# Refining a minibinder against a Planctomycetota phosphoesterase

The target was a phosphoesterase from Planctomycetota, possibly one domain of a larger protein.

Target sequence: MAIVGLLSDSHGRADVTRRAVGVLIERGAEVLIHLGDVCGEQVVEAMVVGLDDAGRTKPTVHMVYGNCDFRTEGLTRYAEHLGVQVDDPAGRIELDGKTIVFTHGHIERLMRSALAEGVDYLCHGHTHVVRDERIDKTRVINPGALFRAARYTVGVLDTQADRLEIVQVPPQ

Its binding site consisted mostly of loops, in which charged side chains mingled with aromatic rings. The binder was a helical protein of 80 residues.

Starting sequence: QSYEDDYRYYSEFLRRYGDRLSPEDRQFIQRLLQAYRQRMGQRDSPEADRRDDEFFRRFGRRLADFNNKYGDELDELYRQ

In silico complex, binder last:
Amino acid sequence: MAIVGLLSDSHGRADVTRRAVGVLIERGAEVLIHLGDVCGEQVVEAMVVGLDDAGRTKPTVHMVYGNCDFRTEGLTRYAEHLGVQVDDPAGRIELDGKTIVFTHGHIERLMRSALAEGVDYLCHGHTHVVRDERIDKTRVINPGALFRAARYTVGVLDTQADRLEIVQVPPQ
Amino acid sequence: QSYEDDYRYYSEFLRRYGDRLSPEDRQFIQRLLQAYRQRMGQRDSPEADRRDDEFFRRFGRRLADFNNKYGDELDELYRQ
């Protein structure tokens, strides 16, 4: 059984991102996936700093780049130094016999390719709007955003149970 | 999210919250808006891609700091 924590579109808001990660860790996330528009090292730091001191199994952390991310060797190297895997322009993992493809959502070709393949989950951001819909064999998920959204939200995905919960990140 | 959307959002932020900005932050947002305006309407091309990379390399960290510093005001603006 694996709980996947989904978050997206921080746009530099390390404060909100840190709270979001706290929610996901409390919900038992074993994998964290940031779905793009990270927009700075401080957000990368927010995804890992709260994970080291709890005496718990450290989750694996993935991120993709969005349209507002600057993709420099420096940012990628920094993220990898902190143990964050950068999957550009898309990532793929297998959990509980399920295929999860994740990308930011601004590259339409990648979205269409995942749907045509029939992956179990296609996770994305970009629109800042929560999404949970099934297109043919694929469950398409957007956890919402951590900036420029009516509510800041994250997604808690149980791949074995095929259950998604959208959880609001607490206000300051 | 497009340069046009970003331009409109931060223009309105400056108009409504400009009095709360430090002189340095006001100067930053004015330069940012100028850069957004210069990029509005440009065609996709390898040259545009290189300019986008340069834009975010130049402004990205400072913009992230700005968004973090004025998060409450930015949130308030969006929700109206």

The binder's first helix lay against target Arg148, while its third ran from target Cys68 past Gln42 and Phe147 to Arg13 and Tyr152. Each round changed the best design so far, called the reference, and was compared with it. All structures were modelled and all outcomes reflect a computed interface score, with no experimental check.

## Round 1: Arg51 to Lys, Phe56 to Tyr and Ala64 to Gly

Together, these changes in the third helix ranked higher than the start, and the variant became the reference.

Neither arginine nor lysine at position 51 made a steady contact with the target. Tyr56 kept the phenylalanine's packing against target Cys68 and also reached Phe70. Ala64 had rested on target Cys39, whereas Gly64 only grazed His11, Gly12, Cys39 and Gln42. Elsewhere, binder Gln1 settled against target His128.

Broader aromatic packing may have helped, or losing a methyl group may have let the helix sit closer. No change was tested alone, so none could take the credit.

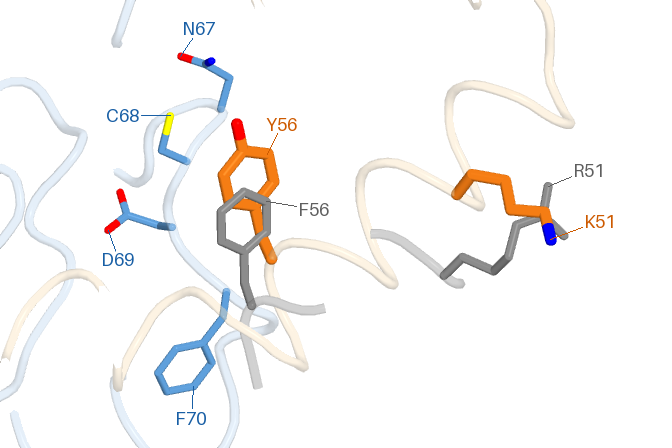
Phe56 to Tyr and Arg51 to Lys, with target Asn67, Cys68, Asp69 and Phe70; in the close-ups, old side chains are gray, new ones orange and target residues blue. Here and below, any dashes link polar atoms that lie close in one sampled model; the text follows the consensus of the predictions, so the two can differ.

## Round 2: Asp75 to Ala

This change brought a large predicted loss and was discarded.

Near the end of the third helix, Asp75 had formed a salt bridge with target Arg13 while both hydrogen bonding to and packing against Tyr152. Alanine offered neither charge nor a hydrogen-bonding side chain. The variant could not be placed reliably on the target, suggesting that the aspartate served as an anchor.

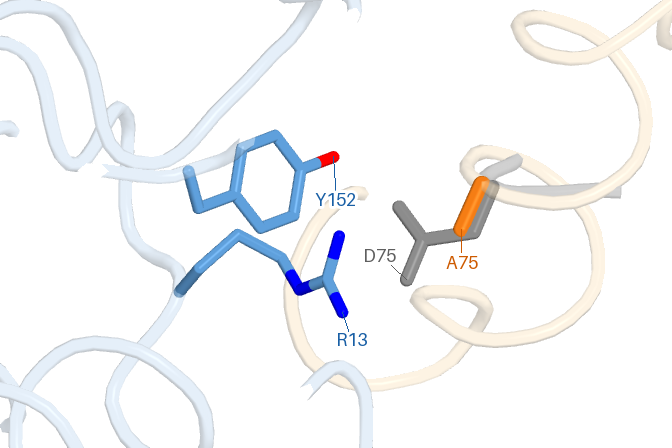
Asp75 to Ala beside target Arg13 and Tyr152, with the variant overlaid on the earlier design's pose.

## Round 3: Asp72 to Gly

The change was predicted to be roughly neutral, and the reference stayed as it was.

Asp72, in the third helix, had no steady partner on the target, and glycine merely brushed Arg13. Binder Gln1 lost its packing against target His128. Unlike the aspartate one turn along, this side chain appeared to contribute little.

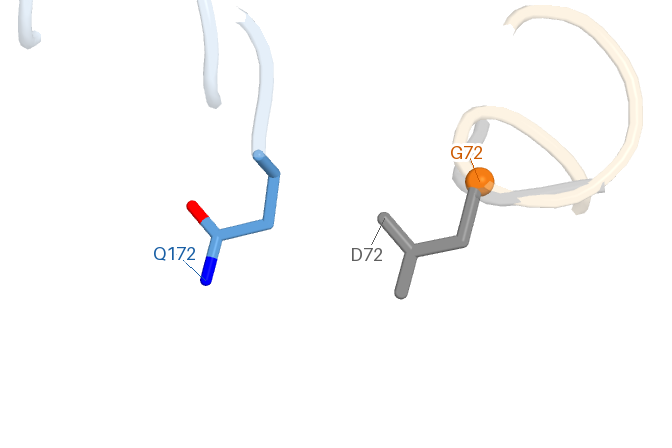
Asp72 to Gly, shown with target Gln172.

## Round 4: Gly71 to Phe

The variant ranked far lower and was dropped.

Gly71, in the third helix, had lightly touched target Arg13. The new ring packed against Arg13, Tyr152, Pro171 and Gln172, but the binder shifted. Its Arg61 gained packing against target Gln42, and its Asn68 traded a hydrogen bond to the Ala14 backbone for one to Arg13. Binder Asp65 lost its hydrogen bond to Gln42, and Gln1 its packing against His128. The ring probably made room for itself by displacing the helix from a better position.

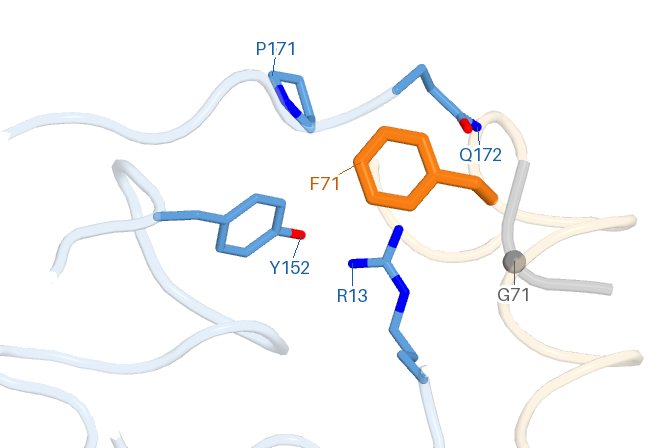
Gly71 to Phe among target Arg13, Tyr152, Pro171 and Gln172.

## Round 5: Gln1 to Glu

Predicted binding was much weaker, so Gln1 stayed.

At the binder's N-terminus, glutamine had packed against target His128. Glutamate hydrogen bonded to that histidine and formed a salt bridge with Arg148, but it also came close to the negatively charged Asp37. Repulsion there may have outweighed the attractive pairings.

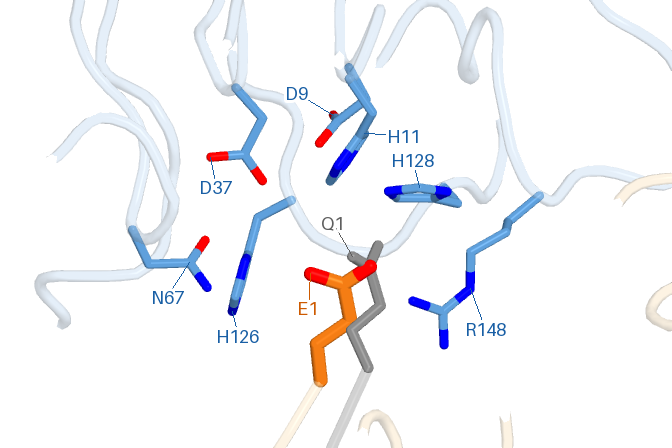
Gln1 to Glu, with target Asp9, His11, Asp37, Asn67, His126, His128 and Arg148.

## Round 6: Tyr9 to Phe

This change gave a large predicted gain and was carried forward into the reference.

Both rings packed from the first helix against target Arg148, so the contacts did not explain the difference. An aromatic face can pair well with arginine's flat, positive end. Phenylalanine may have preserved that pairing without the cost of partly burying a hydroxyl group.

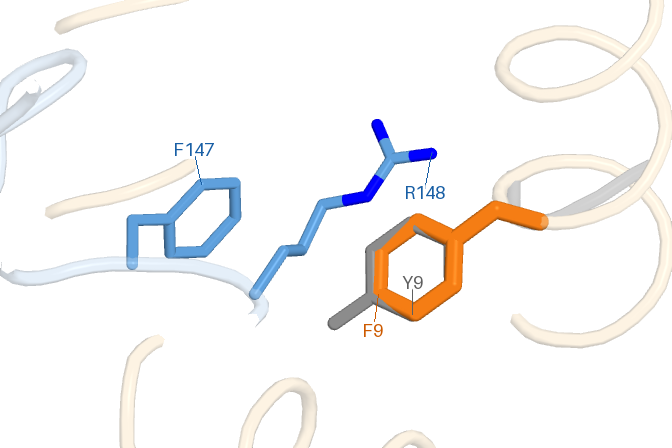
Tyr9 to Phe beside target Phe147 and Arg148.

## Round 7: Gln1 to Leu, Phe9 to Ile and Asp72 to Glu

The combination was far inferior by the score, and none of it was kept.

In the reference, Gln1 hydrogen bonded to target His128. Leu1 instead packed against His128 and Arg148 and made a backbone-to-backbone hydrogen bond with His126. Ile9 lost the ring's packing against Arg148. Asp72 had sat near the like-charged target Asp15, while Glu72 had no steady contact.

The binder also moved: its Asn68 packed against target Arg13 and its Asp75 hydrogen bonded to the Arg148 backbone, but its Arg61 lost a salt bridge with Glu41. Removing the ring was a plausible cause of the decline, though the changes could not be separated.

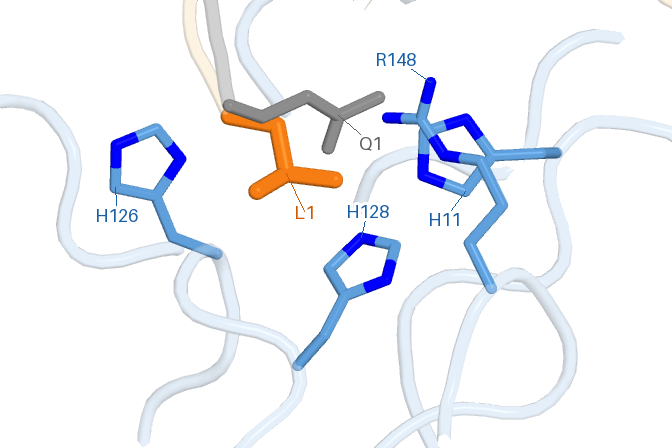
Gln1 to Leu, with target His11, His126, His128 and Arg148.

## Round 8: Asp6 to Gln

The change was predicted to be strongly deleterious and was rejected.

Asp6, in the first helix, had formed a salt bridge with target Arg148. With the longer, uncharged glutamine, the binder's placement became uncertain. The arginine apparently needed an acidic partner as well as a ring to lie against.

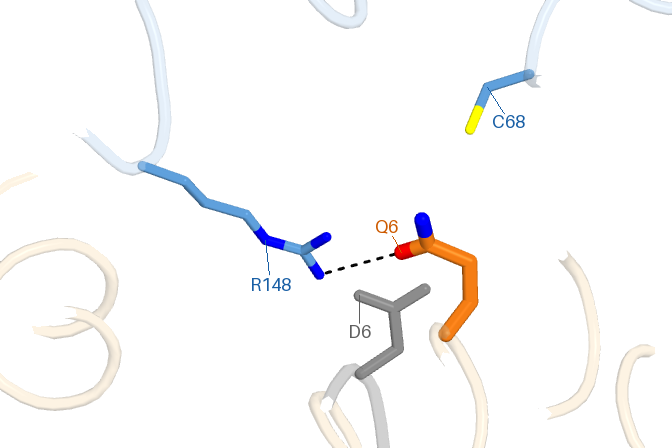
Asp6 to Gln, shown with target Cys68 and Arg148.

## Round 9: Gly71 to Trp

Tryptophan ranked far below the reference, which kept its glycine.

Whereas Gly71 had just grazed target Arg13, the variant yielded no dependable binding arrangement. Together with round 4, this suggested too little room for a bulky ring on this stretch of helix.

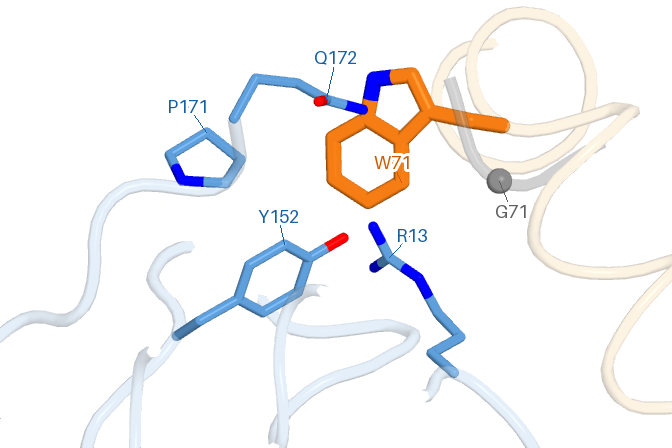
Gly71 to Trp among target Arg13, Tyr152, Pro171 and Gln172.

## Round 10: Asp75 to Asn

A large predicted loss followed, and Asp75 was retained.

Asparagine resembles aspartate in size and can still hydrogen bond, yet it cannot form the salt bridge with target Arg13. As with alanine, the modelled pose was unreliable. The two variants pointed to the negative charge itself as the requirement.

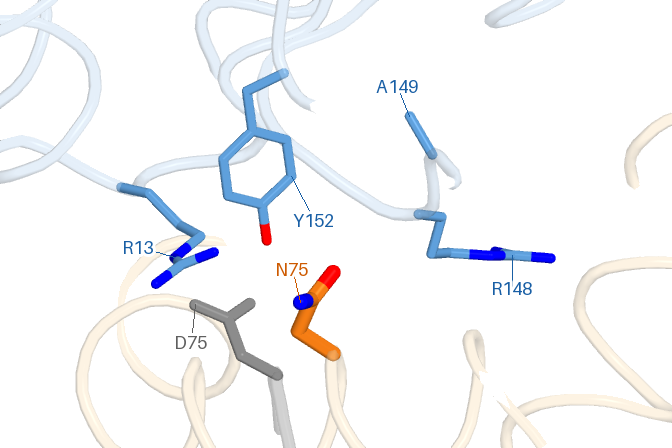
Asp75 to Asn, with target Arg13, Arg148, Ala149 and Tyr152.

## Round 11: Tyr10 to Phe

Predicted binding was far weaker, and the reference stood.

Tyr10, in the first helix, had skimmed target Phe147 and Arg148, while phenylalanine skimmed only Arg148. Binder Asn68 gained packing against target Arg13, and Asp72 no longer sat near target Asp15. These small differences did not account for so large a loss. The same change had helped at position 9, so its value depended on location.

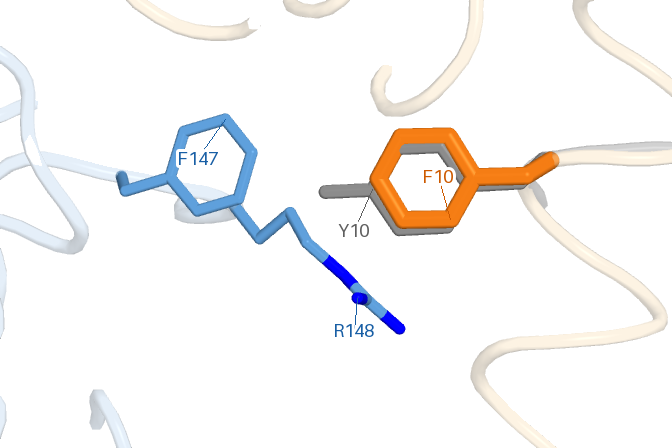
Tyr10 to Phe beside target Phe147 and Arg148.

## Round 12: Phe9 to Met

Methionine proved far inferior by the score and was set aside.

It kept the packing against target Arg148 and added packing against Phe147. Touching more of the target was not enough, perhaps because a flexible chain matched the arginine less well than a rigid, flat ring.

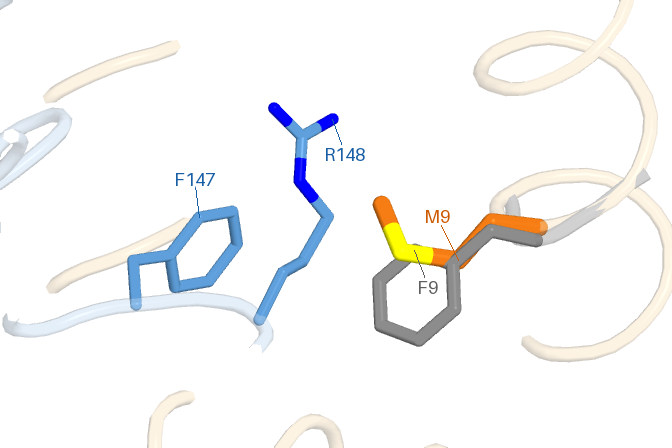
Phe9 to Met, with target Phe147 and Arg148.

## Round 13: Phe9 to Leu

This variant ranked much lower, leaving Phe9 in place.

Leucine still packed against target Arg148, and binder Arg79 gained a hydrogen bond to the target's Ala150 backbone. The contacts alone did not explain the loss. Taken with methionine and tyrosine, the result suggested that position 9 was best served by a side chain both aromatic and nonpolar.

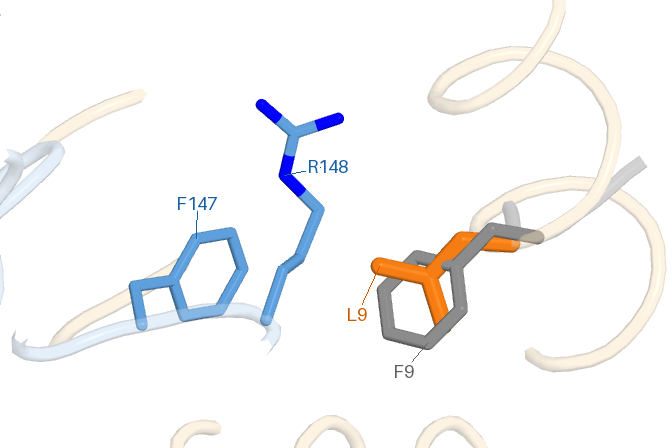
Phe9 to Leu, with target Phe147 and Arg148.

## Round 14: Gln1 to Arg

Arginine produced a predicted loss and was not adopted.

It packed against target His128 but gave up glutamine's hydrogen bond to it, and it may have placed positive charge uncomfortably near Arg148. Since glutamate had also lost ground, this spot seemed to suit a neutral, polar side chain.

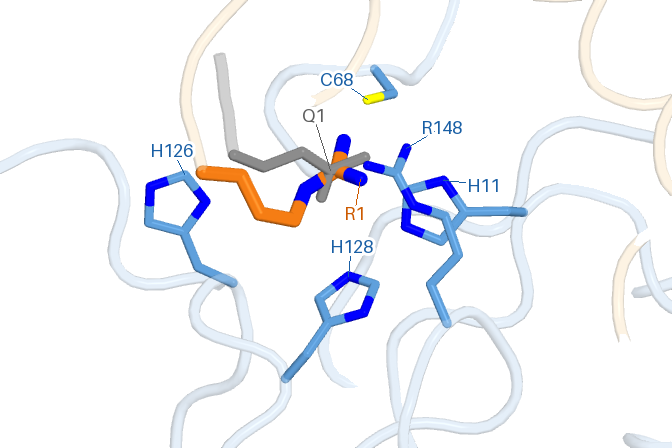
Gln1 to Arg, with target His11, Cys68, His126, His128 and Arg148.

## Round 15: Asp65 to Gln

The change was predicted to be beneficial, and the variant became the reference.

Both residues made only glancing contact from the third helix with target Gln42, so no new interaction explained the gain. Glutamine generally favors helices more than aspartate does, and removing a negative charge in the neighborhood of target Glu41 may also have helped.

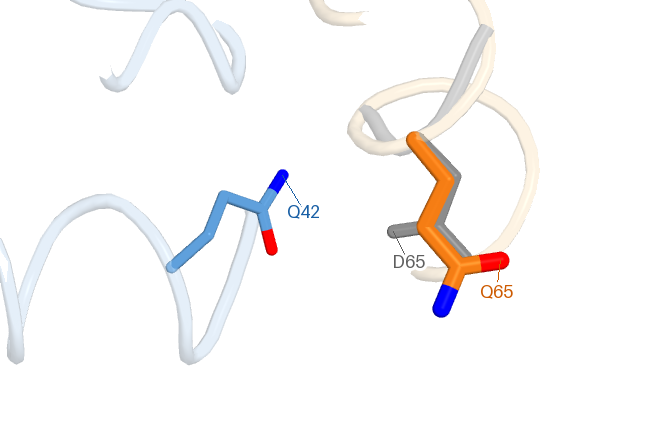
Asp65 to Gln beside target Gln42.

## The final design and what the target wanted

The best design overall came from round 15 and carried Phe9, Lys51, Tyr56, Gly64 and Gln65. It ranked far higher than the start, with a confidently predicted interface.

Final sequence: QSYEDDYRFYSEFLRRYGDRLSPEDRQFIQRLLQAYRQRMGQRDSPEADRKDDEFYRRFGRRLGQFNNKYGDELDELYRQ

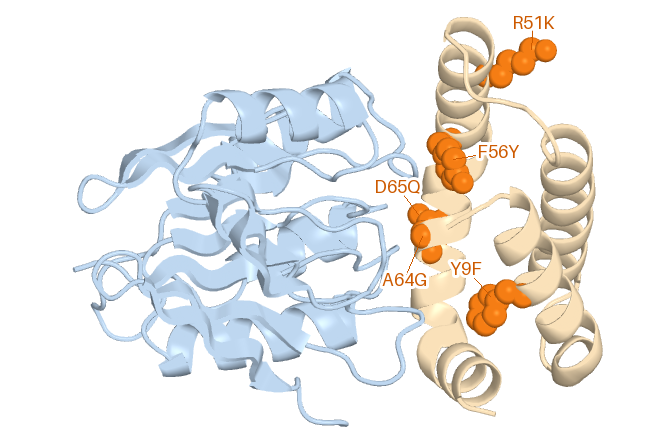
The final complex, with the target pale blue, the binder pale orange and the side chains that differ from the start as orange spheres.

The predictions favored an acidic partner for each of two target arginines: binder Asp6 for Arg148, and binder Asp75 for Arg13, with Tyr152 alongside. They also favored a nonpolar ring, Phe9, against Arg148. Elsewhere on the binder, they preferred glycine to a large ring at 71, tyrosine at 10, and neutral glutamine at 1 and 65. Position 72 tolerated losing its side chain.

Other modelled contacts were never tested individually. Binder Asp53 and Arg61 formed salt bridges with target Arg71 and Glu41, respectively, and binder Tyr56 packed against target Asn67 and Cys68. Binder Asn67 and Leu74 lay on target Phe147, while binder Tyr78 and Arg79 met the target loop from Arg148 to Tyr152.

The predictions argued against neutralizing binder Asp6 or Asp75, putting an aliphatic chain at 9, charging position 1 or crowding position 71, even when a change added contacts.